# Tuning an antibody against a Solirubrobacterales NUDIX domain

The site on this NUDIX domain-containing protein from a Solirubrobacterales bacterium posed a mixed chemical problem. Acidic and basic side chains lay among leucines, prolines and exposed backbone, so an antibody Fv had to cover greasy surface without stranding polar groups. The structures and binding effects here were all a model's predictions, not measurements.

Target sequence: MQSSVAFRRLAYRSAYALLRVYWFALRPPLSGVKCLLTDGDRVLLVRHTYGPRDWEIPGGGFKHDEDPASAARRETHEELGVWIEDWLDLGELPATMNHRAGALHCFQASVREPPIRIDPGELAVAKWFPRHELPPDVGRYVEPILDRAAIPTRSSRAACS

Starting Fv: VH: QVHLQQSGAELLRPGTSVKMSCKASGYTFTNYFMGWTKQRPGHGLEWIGDIHPQIGVANYNEKFKGKATLTADKSSSTAYMQFSSLTSEDSAIYYCARRDFTSGFGRYYDYWGQGTSVTVSS VL: DIILTQDELSNPVTSGESVSISCRSSKSLLYVEGYTLLNWFLQRPGQSPQLLIYLASTRYSGVSDRFSGSGSGTDFTLEISRVKAEDVGVYYCQQLRGGLATFGGGTKLEIK

Predicted complex (target, then binder):
């Protein structure tokens, strides 16, 4: 139903706006996931329709009683239109965002030509970048997360196999 | 206790290949990158690359791409490095060392193997 | 590519003196949360390298407080107080920005 899609987009934007006020005013501990998708030597970065709009690794917060791996599956499905069952656990990264201190639960999935379909209510753009040719305005936790990941260097092997 | 045990010394002819090993014990092998470093006699340390042992994906110093091949065997907690097309300039000691990637912001090689001496006779 | 440059010490050091070893980076090593991603190693004669300092100034567990690291950005110093015979060897700085690693050329410490 087209109306249910439009309603979900509005709900996402409204929820984020309310959460920003909550985060600023009360400074609760940060709890969220980062979902790094890699395709060969490339990484997927996104810009949200809201917030500071730096290039970021996809992710989001938890729902009620949701474990981190379940949040990673759900967030990538909701934001990027793909369901990825198995995620490599990159561990927790200490973080401070929007006056909040906490941890980011980081995950990686290696994919090949995934059928990315962004949720335009939440994401303005999703783009693949070579690991070593990132755009200049990345979020401050992008590099530390990438340093935990297994990302091949651009391979001359592609010509051989 | 953390320990990295490297394979024994090698004496090889030019044009051949060598595969050396680094067996890890005392920690969870898949939680640390395994790095490899070359040291020629009378020279400094030169980073070759490292490998993510869970996935088997390696990063290489550009100088060693096509020369070095890094692999890892999770079931035996052993990392391997193969050098191809050996020349006298490959005569060196080769060290393995682990690198933490699961805690904090520290990035460092904290435990090193004893080194594998490779001699390529011309 | 990031290049690390280490100067040679001009003379052997007298036991008990303090010494400073420098390392300069061709690019900034500032990382995240104010940390700078530079490490220091000692390689004693006939031994494997040993980690001394990480994140420019943090001593690794079990390393003597006679070793201290300082600097940020591109210019770094390893200070060794009350130099002992066991400190003889070659000191290397190392960076790991961008998932790649580079060592400096090394600085040899000798005691006269």
């Amino acid at each position: 139903m087209q109306s249910s899609v439009a309603f979900r987009r509005l709900a996402y934007r409204s929820a984020y706006a309310l959460l920003r006020v909550y985060w600023f005013a009360l400074r609760p501990p940060l709890s969220g996931v980062k979902c790094l998708l890699t395709d060969g030597d490339r990484v997927l970065l996104v810009r949200h329709t809201y917030g500071p709009r730096d290039w970021e690794i996809p992710g989001g917060g938890f729902k009620h009683d949701e474990d981190p791996a379940s949040a990673a599956r759900r967030e990538t499905h909701e934001e990027l239109g793909v369901w990825i069952e198995d995620w490599l656990d990159l561990g927790e990264l200490p973080a401070t965002m929007n006056h909040r201190a906490g941890a980011l639960h980081c995950f990686q999935a290696s994919v090949r030509e995934p059928p990315i379909r962004i949720d335009p209510g939440e994401l303005a753009v999703a783009k693949w970048f070579p690991r070593h040719e990132l755009p200049p305005d990345v979020g401050r936790y992008v590099e530390p997360i990438l340093d935990r990941a297994a990302i091949p260097t651009r391979s001359s092997r592609a010509a051989c196999s | 206790q953390v320990h990295l045990q490297q394979s024994g010394a090698e004496l090889l002819r030019p044009g051949t290949s060598v595969k050396m090993s680094c067996k890890a014990s005392g920690y969870t092998f898949t939680n640390y990158f395994m790095g490899w470093t070359k040291q020629r006699p009378g020279h400094g340390l030169e980073w070759i690359g490292d490998i993510h042992p869970q996935i088997g994906v390696a990063n290489y110093n550009e100088k060693f791409k096509g020369k070095a091949t890094l692999t890892a065997d999770k079931s035996s907690s052993t990392a391997y490095m193969q050098f191809s097309s050996l020349t006298s300039e490959d005569s060196a000691i080769y060290y393995c060392a682990r690198r933490d990637f699961t805690s904090g912001f520290g990035r460092y090689y904290d435990y090193w193997g004893q080194g594998t001496s490779v001699t390529v006779s011309s | 590519d990031i290049i690390l440059t280490q100067d040679e010490l001009s003379n052997p050091v007298t036991s008990g003196e303090s010494v400073s070893i420098s390392c300069r980076s061709s690019k900034s090593l500032l990382y995240v949360e104010g940390y700078t991603l530079l490490n220091w190693f000692l390689q004693r004669p006939g031994q494997s390298p040993q980690l001394l300092i990480y994140l420019a100034s943090t001593r690794y567990s079990g390393v003597s407080d006679r070793f201290s690291g300082s600097g940020s950005g591109t210019d770094f110093t390893l200070e060794i107080s009350r130099v002992k015979a066991e400190d003889v060897g070659v000191y290397y700085c190392q960076q790991l920005r961008g998932g790649l690693a580079t060592f400096g050329g090394g600085t040899k410490l000798e005691i006269k």

Numbering runs sequentially along each chain. Binder residues are marked heavy or light, and the template is the best design so far.

## Mutant 1

The mutation was T to Y at heavy position 102. Predicted verdict: neutral.

In CDR-H3, threonine had only grazed target R148. Tyrosine reached target L90 and G91 and hydrogen-bonded to the D89 backbone. The extra contacts brought no evident benefit, and the template stayed.

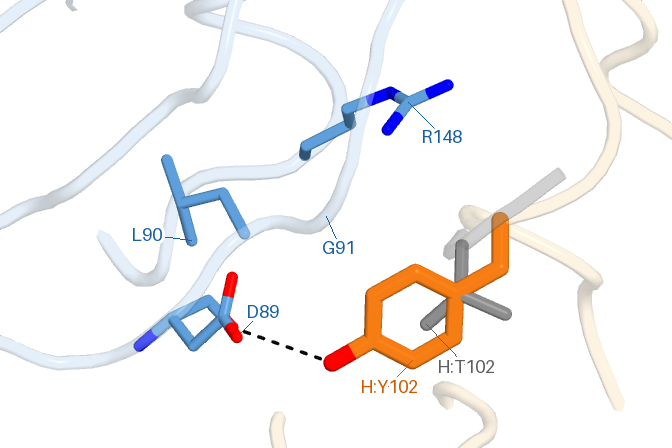
Heavy T to Y at 102 near target D89, L90, G91 and R148, with the old side chain gray, the new one orange and the target blue. Throughout, dashed lines are the polar contacts of just the one model drawn; the description keeps to bonds found in a majority of the models.

## Mutant 2

With heavy F to A at 33, G to D at 104 and R to K at 107, plus light Y to T at 31, binding was predicted to stay about the same.

Heavy G104, heavy R107 and light Y31 lost their hydrogen bonds to target R148, P144 and D147, respectively. Only light T31 among the new residues still brushed the target, at E143. The Fv had docked differently, so the tie said little about the original pose. Nothing was kept.

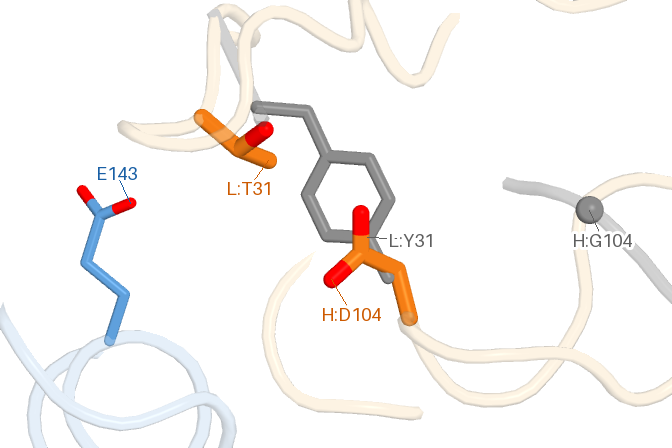
Light Y to T at 31 and heavy G to D at 104 near target E143, with the old binder overlaid on the new pose.

## Mutant 3

The form with heavy N to G at 59 and F to Y at 105 performed better than the template in the prediction.

Heavy F105 had rested against target L93, P94, Y141 and P144. Tyrosine gave up Y141 but added a hydrogen bond to the P94 backbone, plausibly suiting a greasy patch with a polar edge. Heavy 59, in CDR-H2, remained peripheral. The credit could not be split, and both mutations entered the template.

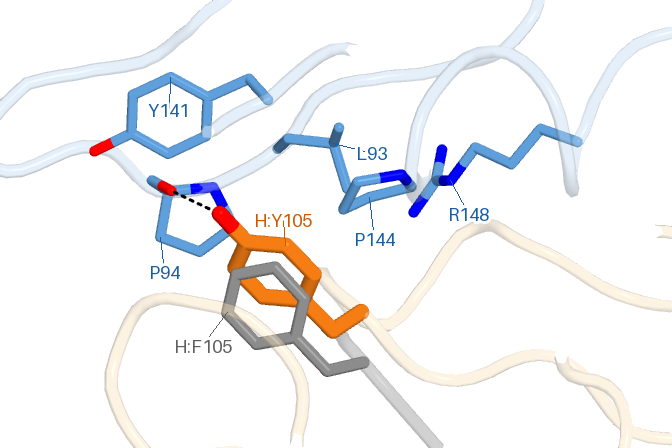
Heavy F to Y at 105 beside target L93, P94, Y141, P144 and R148.

## Mutant 4

The model suggested that heavy G to N at 59 and Y to F at 105, with light G to E at 98 and G to N at 99, left affinity lower than before.

The heavy reversions removed the bond to target P94. In CDR-L3, both glycines had bonded to target D147 through their backbones. Light E98 engaged target H132 instead, while light N99 bonded to the D147 backbone. Undoing the previous gain may have explained the loss, and the template stood.

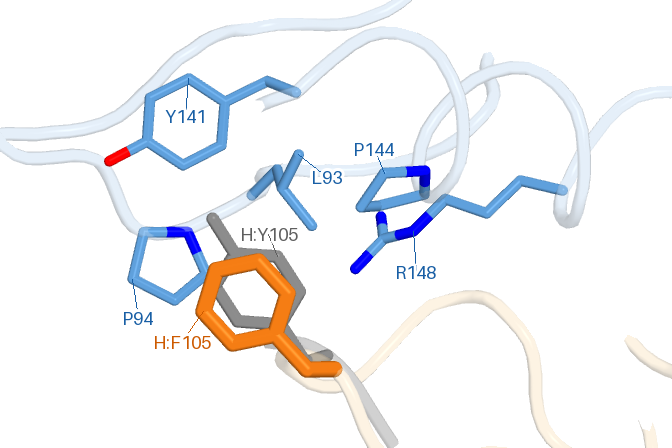
Heavy Y to F at 105 beside target L93, P94, Y141, P144 and R148.

## Mutant 5

Heavy R to K at 99, F to L at 101 and Y to D at 105, with light G to A at 98, were predicted to reduce affinity sharply.

No reliable pose emerged. Heavy F101 had covered target L90, and heavy Y105 the leucine and proline patch. A carboxylate on that patch was a likely liability, though not separately tested. The set was dropped.

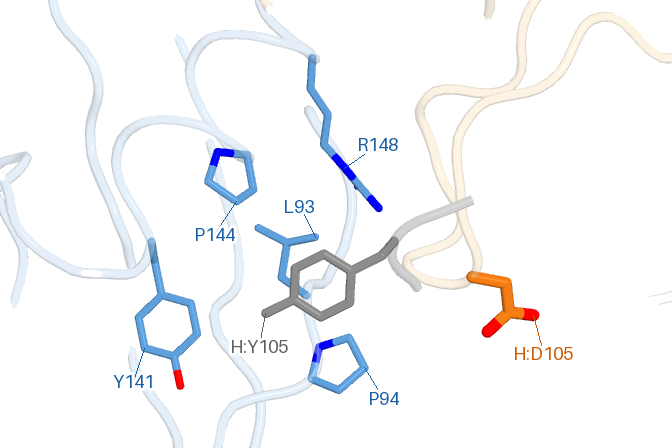
Heavy Y to D at 105, overlaid on the earlier pose beside target L93, P94, Y141, P144 and R148.

## Mutant 6

With heavy F to P at 101 and Y to W at 105, plus light Y to K at 31 and G to N at 99, modelled binding was better.

Tryptophan, a broad ring with an NH donor, kept the target P94 bond and regained Y141. Light N99 traded glycine's bond to target D147 for bonds to R131 and the L146 and A149 backbones. Meanwhile, heavy P101 let go of target L90, and light K31 lost tyrosine's packing and D147 bond. The gains apparently outweighed the losses, and all four were carried forward.

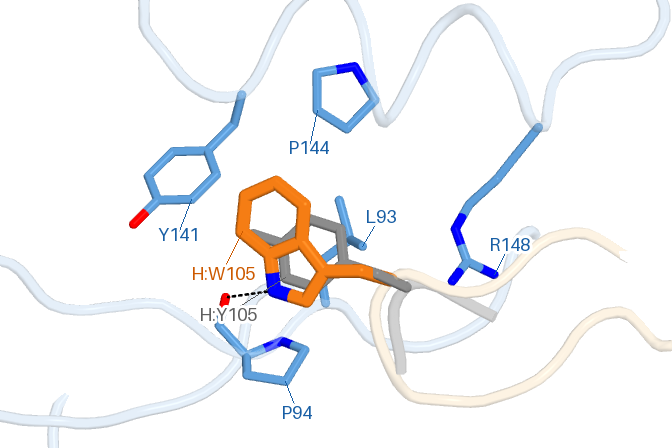
Heavy Y to W at 105 beside target L93, P94, Y141, P144 and R148.

## Mutant 7

Next came heavy G to F at 59 and G to A at 106, with light K to R at 31 and Y to R at 35. Predicted verdict: a large loss.

The model could not place this Fv with confidence. Light Y35, in CDR-L1, had leaned on target P144 and bonded to D147, while the other three residues made little or no contact. Losing that ring or crowding the glycine sites could have been responsible. None was kept.

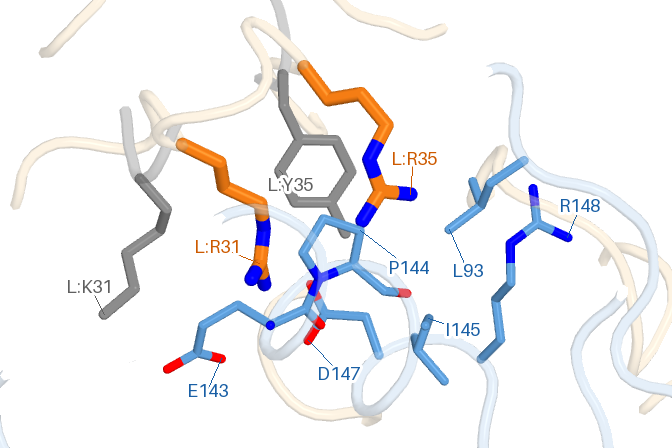
Light K to R at 31 and Y to R at 35, overlaid on the earlier pose near target L93, E143, P144, I145, D147 and R148.

## Mutant 8

When heavy F to W at 33 was introduced, predicted binding weakened greatly.

In CDR-H1, phenylalanine had lain against target R148, A149 and A150, but tryptophan held only A150. Neighbouring contacts shifted too, with heavy I55 leaving target L88 and light L37 leaving D147. The larger ring probably did not fit, so phenylalanine stayed.

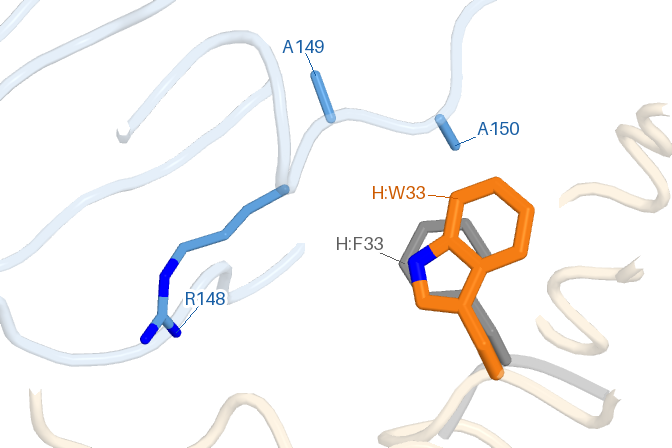
Heavy F to W at 33 beside target R148, A149 and A150.

## Mutant 9

Against the target, the heavy R to I form at 107 was computed to outperform the template.

Arginine had packed against target D147 and bonded to its backbone. Isoleucine gave up that bond but contacted both D147 and R148, and light N99 gained contacts with target D147 and I151. A compact, uncharged group perhaps sat more comfortably beside the positive R148. This became the template.

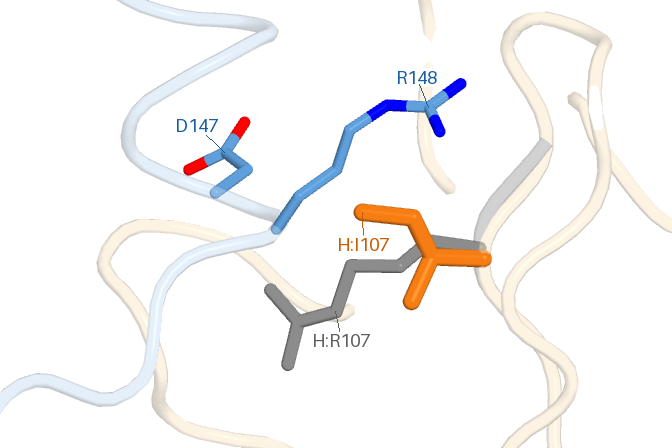
Heavy R to I at 107 beside target D147 and R148.

## Mutant 10

The model suggested that heavy R to H at 99, with light K to T at 31, Y to F at 35 and N to E at 99, left affinity far lower.

There was no trustworthy pose. Heavy R99 had bonded to the target R148 backbone, light K31 and Y35 had held target D147 by a salt bridge and a hydrogen bond, and light N99 had bonded to nearby backbone. Stripping so many donors at once probably hurt, and the template was unchanged.

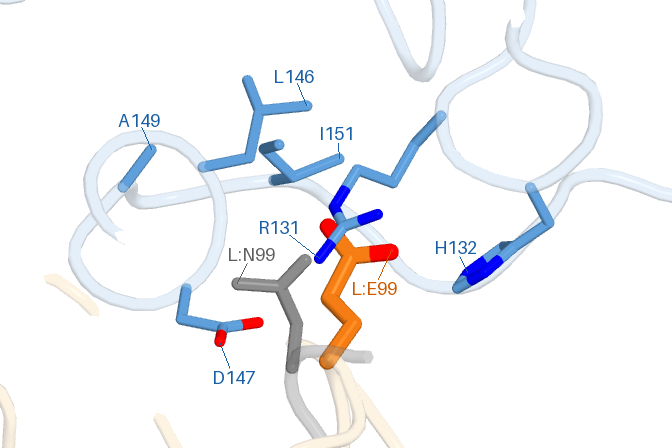
Light N to E at 99, overlaid on the earlier pose near target R131, H132, L146, D147, A149 and I151.

## Mutant 11

Heavy I to T at 55, T to R at 102 and S to D at 103, with light G to K at 98, were expected to reduce affinity.

Heavy R102 gained a salt bridge to target D89, but heavy T55 lost isoleucine's contact with target A150. Heavy D103 sat near the acidic target E92, and light K98 lay against target R131 and H132. Like charges and thinner packing may have outweighed the new bridge. All were discarded.

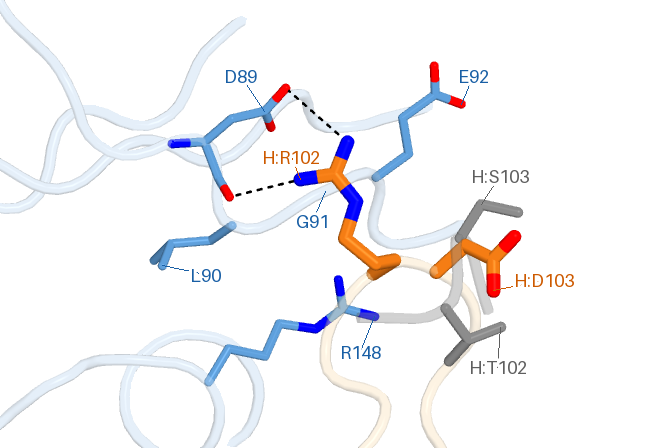
Heavy T to R at 102 and S to D at 103 near target D89, L90, G91, E92 and R148.

## Mutant 12

With light N to Y at 99, binding was predicted to be much poorer.

Asparagine had bonded to target R131 and the backbones of L146, D147 and A149, and touched I151. Tyrosine only rested against target H132. This niche seemed to suit a small amide, which both donates and accepts hydrogen bonds, far better than a bulky ring. Asparagine stayed.

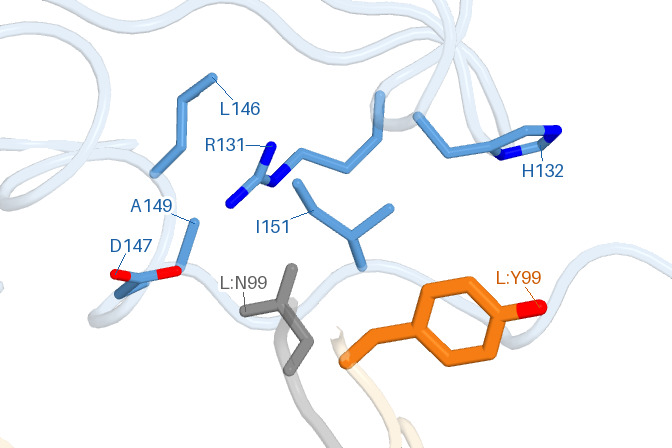
Light N to Y at 99 near target R131, H132, L146, D147, A149 and I151.

## Mutant 13

The mutations were heavy S to T at 103 and light L to V at 37. Predicted verdict: neutral.

Like serine, threonine only skimmed target E92 and R148. The shorter valine no longer reached target D147, while heavy T102 gained a backbone bond to target E92. The changes may have offset each other, and the template stood.

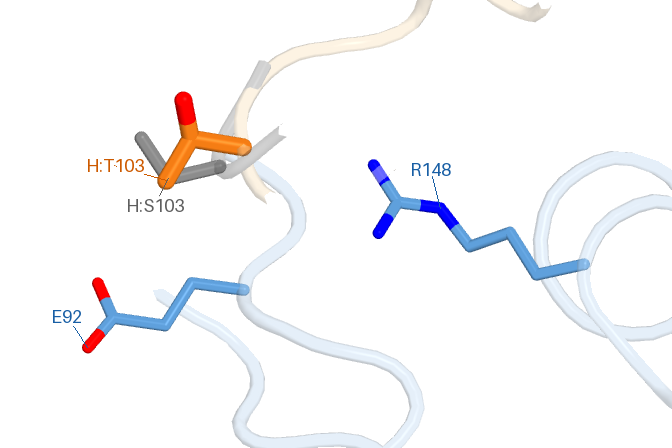
Heavy S to T at 103 near target E92 and R148.

## Mutant 14

When heavy F to L at 33, I to V at 55 and W to P at 105 were introduced with light L to R at 37, predicted binding weakened drastically.

No convincing complex formed. All four original residues had supplied packing, on target L88, A150, D147 and the P94 patch. Proline could replace neither tryptophan's surface nor its donor, making it one suspect among several. The set was rejected.

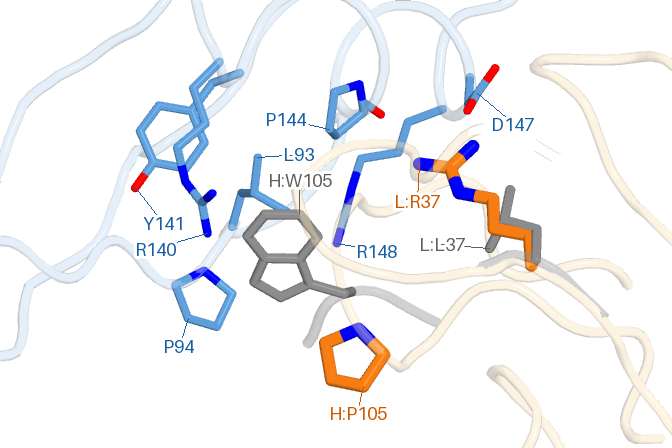
Heavy W to P at 105 and light L to R at 37, overlaid on the earlier pose near target L93, P94, R140, Y141, P144, D147 and R148.

## Mutant 15

The form with heavy F to L at 33 and S to L at 103 fared far worse than the template in the model.

Again the pose was uncertain. Heavy F33 had covered target A150, and heavy S103 had only skirted target E92 and R148. Either the lost ring or greasy bulk between charges might have been responsible. Neither mutation was kept.

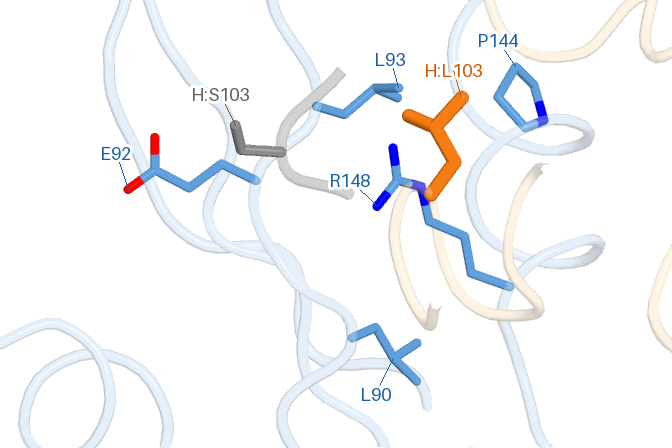
Heavy S to L at 103, overlaid on the earlier pose near target L90, E92, L93, P144 and R148.

## What this target wanted

The best design was mutant 9, predicted to bind far better than the start, with a confidently modelled interface. It carried heavy G59, P101, W105 and I107, and light K31 and N99.

Final Fv: VH: QVHLQQSGAELLRPGTSVKMSCKASGYTFTNYFMGWTKQRPGHGLEWIGDIHPQIGVAGYNEKFKGKATLTADKSSSTAYMQFSSLTSEDSAIYYCARRDPTSGWGIYYDYWGQGTSVTVSS VL: DIILTQDELSNPVTSGESVSISCRSSKSLLKVEGYTLLNWFLQRPGQSPQLLIYLASTRYSGVSDRFSGSGSGTDFTLEISRVKAEDVGVYYCQQLRGNLATFGGGTKLEIK

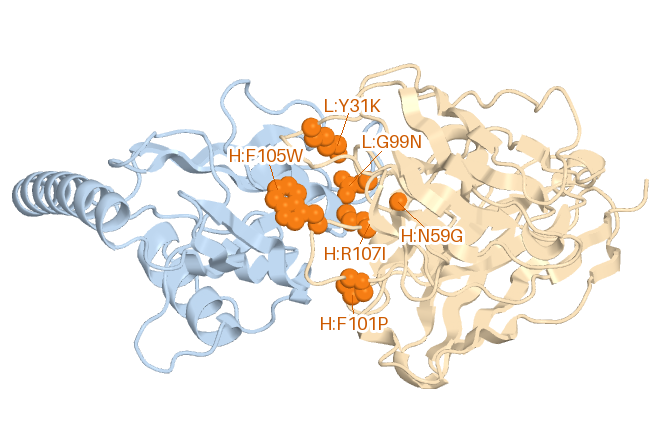
The final complex, with the target pale blue, the binder pale orange and side chains changed from the start as orange spheres.

The predictions favored an aromatic with a hydrogen-bond donor at heavy 105, over target L93, P94, Y141 and P144, although it always arrived with other mutations. Single mutations gave firmer support for isoleucine over arginine at heavy 107, asparagine over tyrosine at light 99, and phenylalanine over tryptophan at heavy 33.

Around these, light K31 and Y35 gave target D147 a cation and a hydroxyl, while heavy R99 and the backbones of heavy T102 and G104 held target R148. Nonpolar heavy I55 and V57 covered target L88 and A150 to P152.

The predictions argued against larger rings at heavy 33 and light 99. More tentatively, they disfavored aspartate or proline at heavy 105, aspartate or leucine at heavy 103, and removing the donors around target D147. Reaching toward target D89 from heavy 102 added contacts but no predicted gain.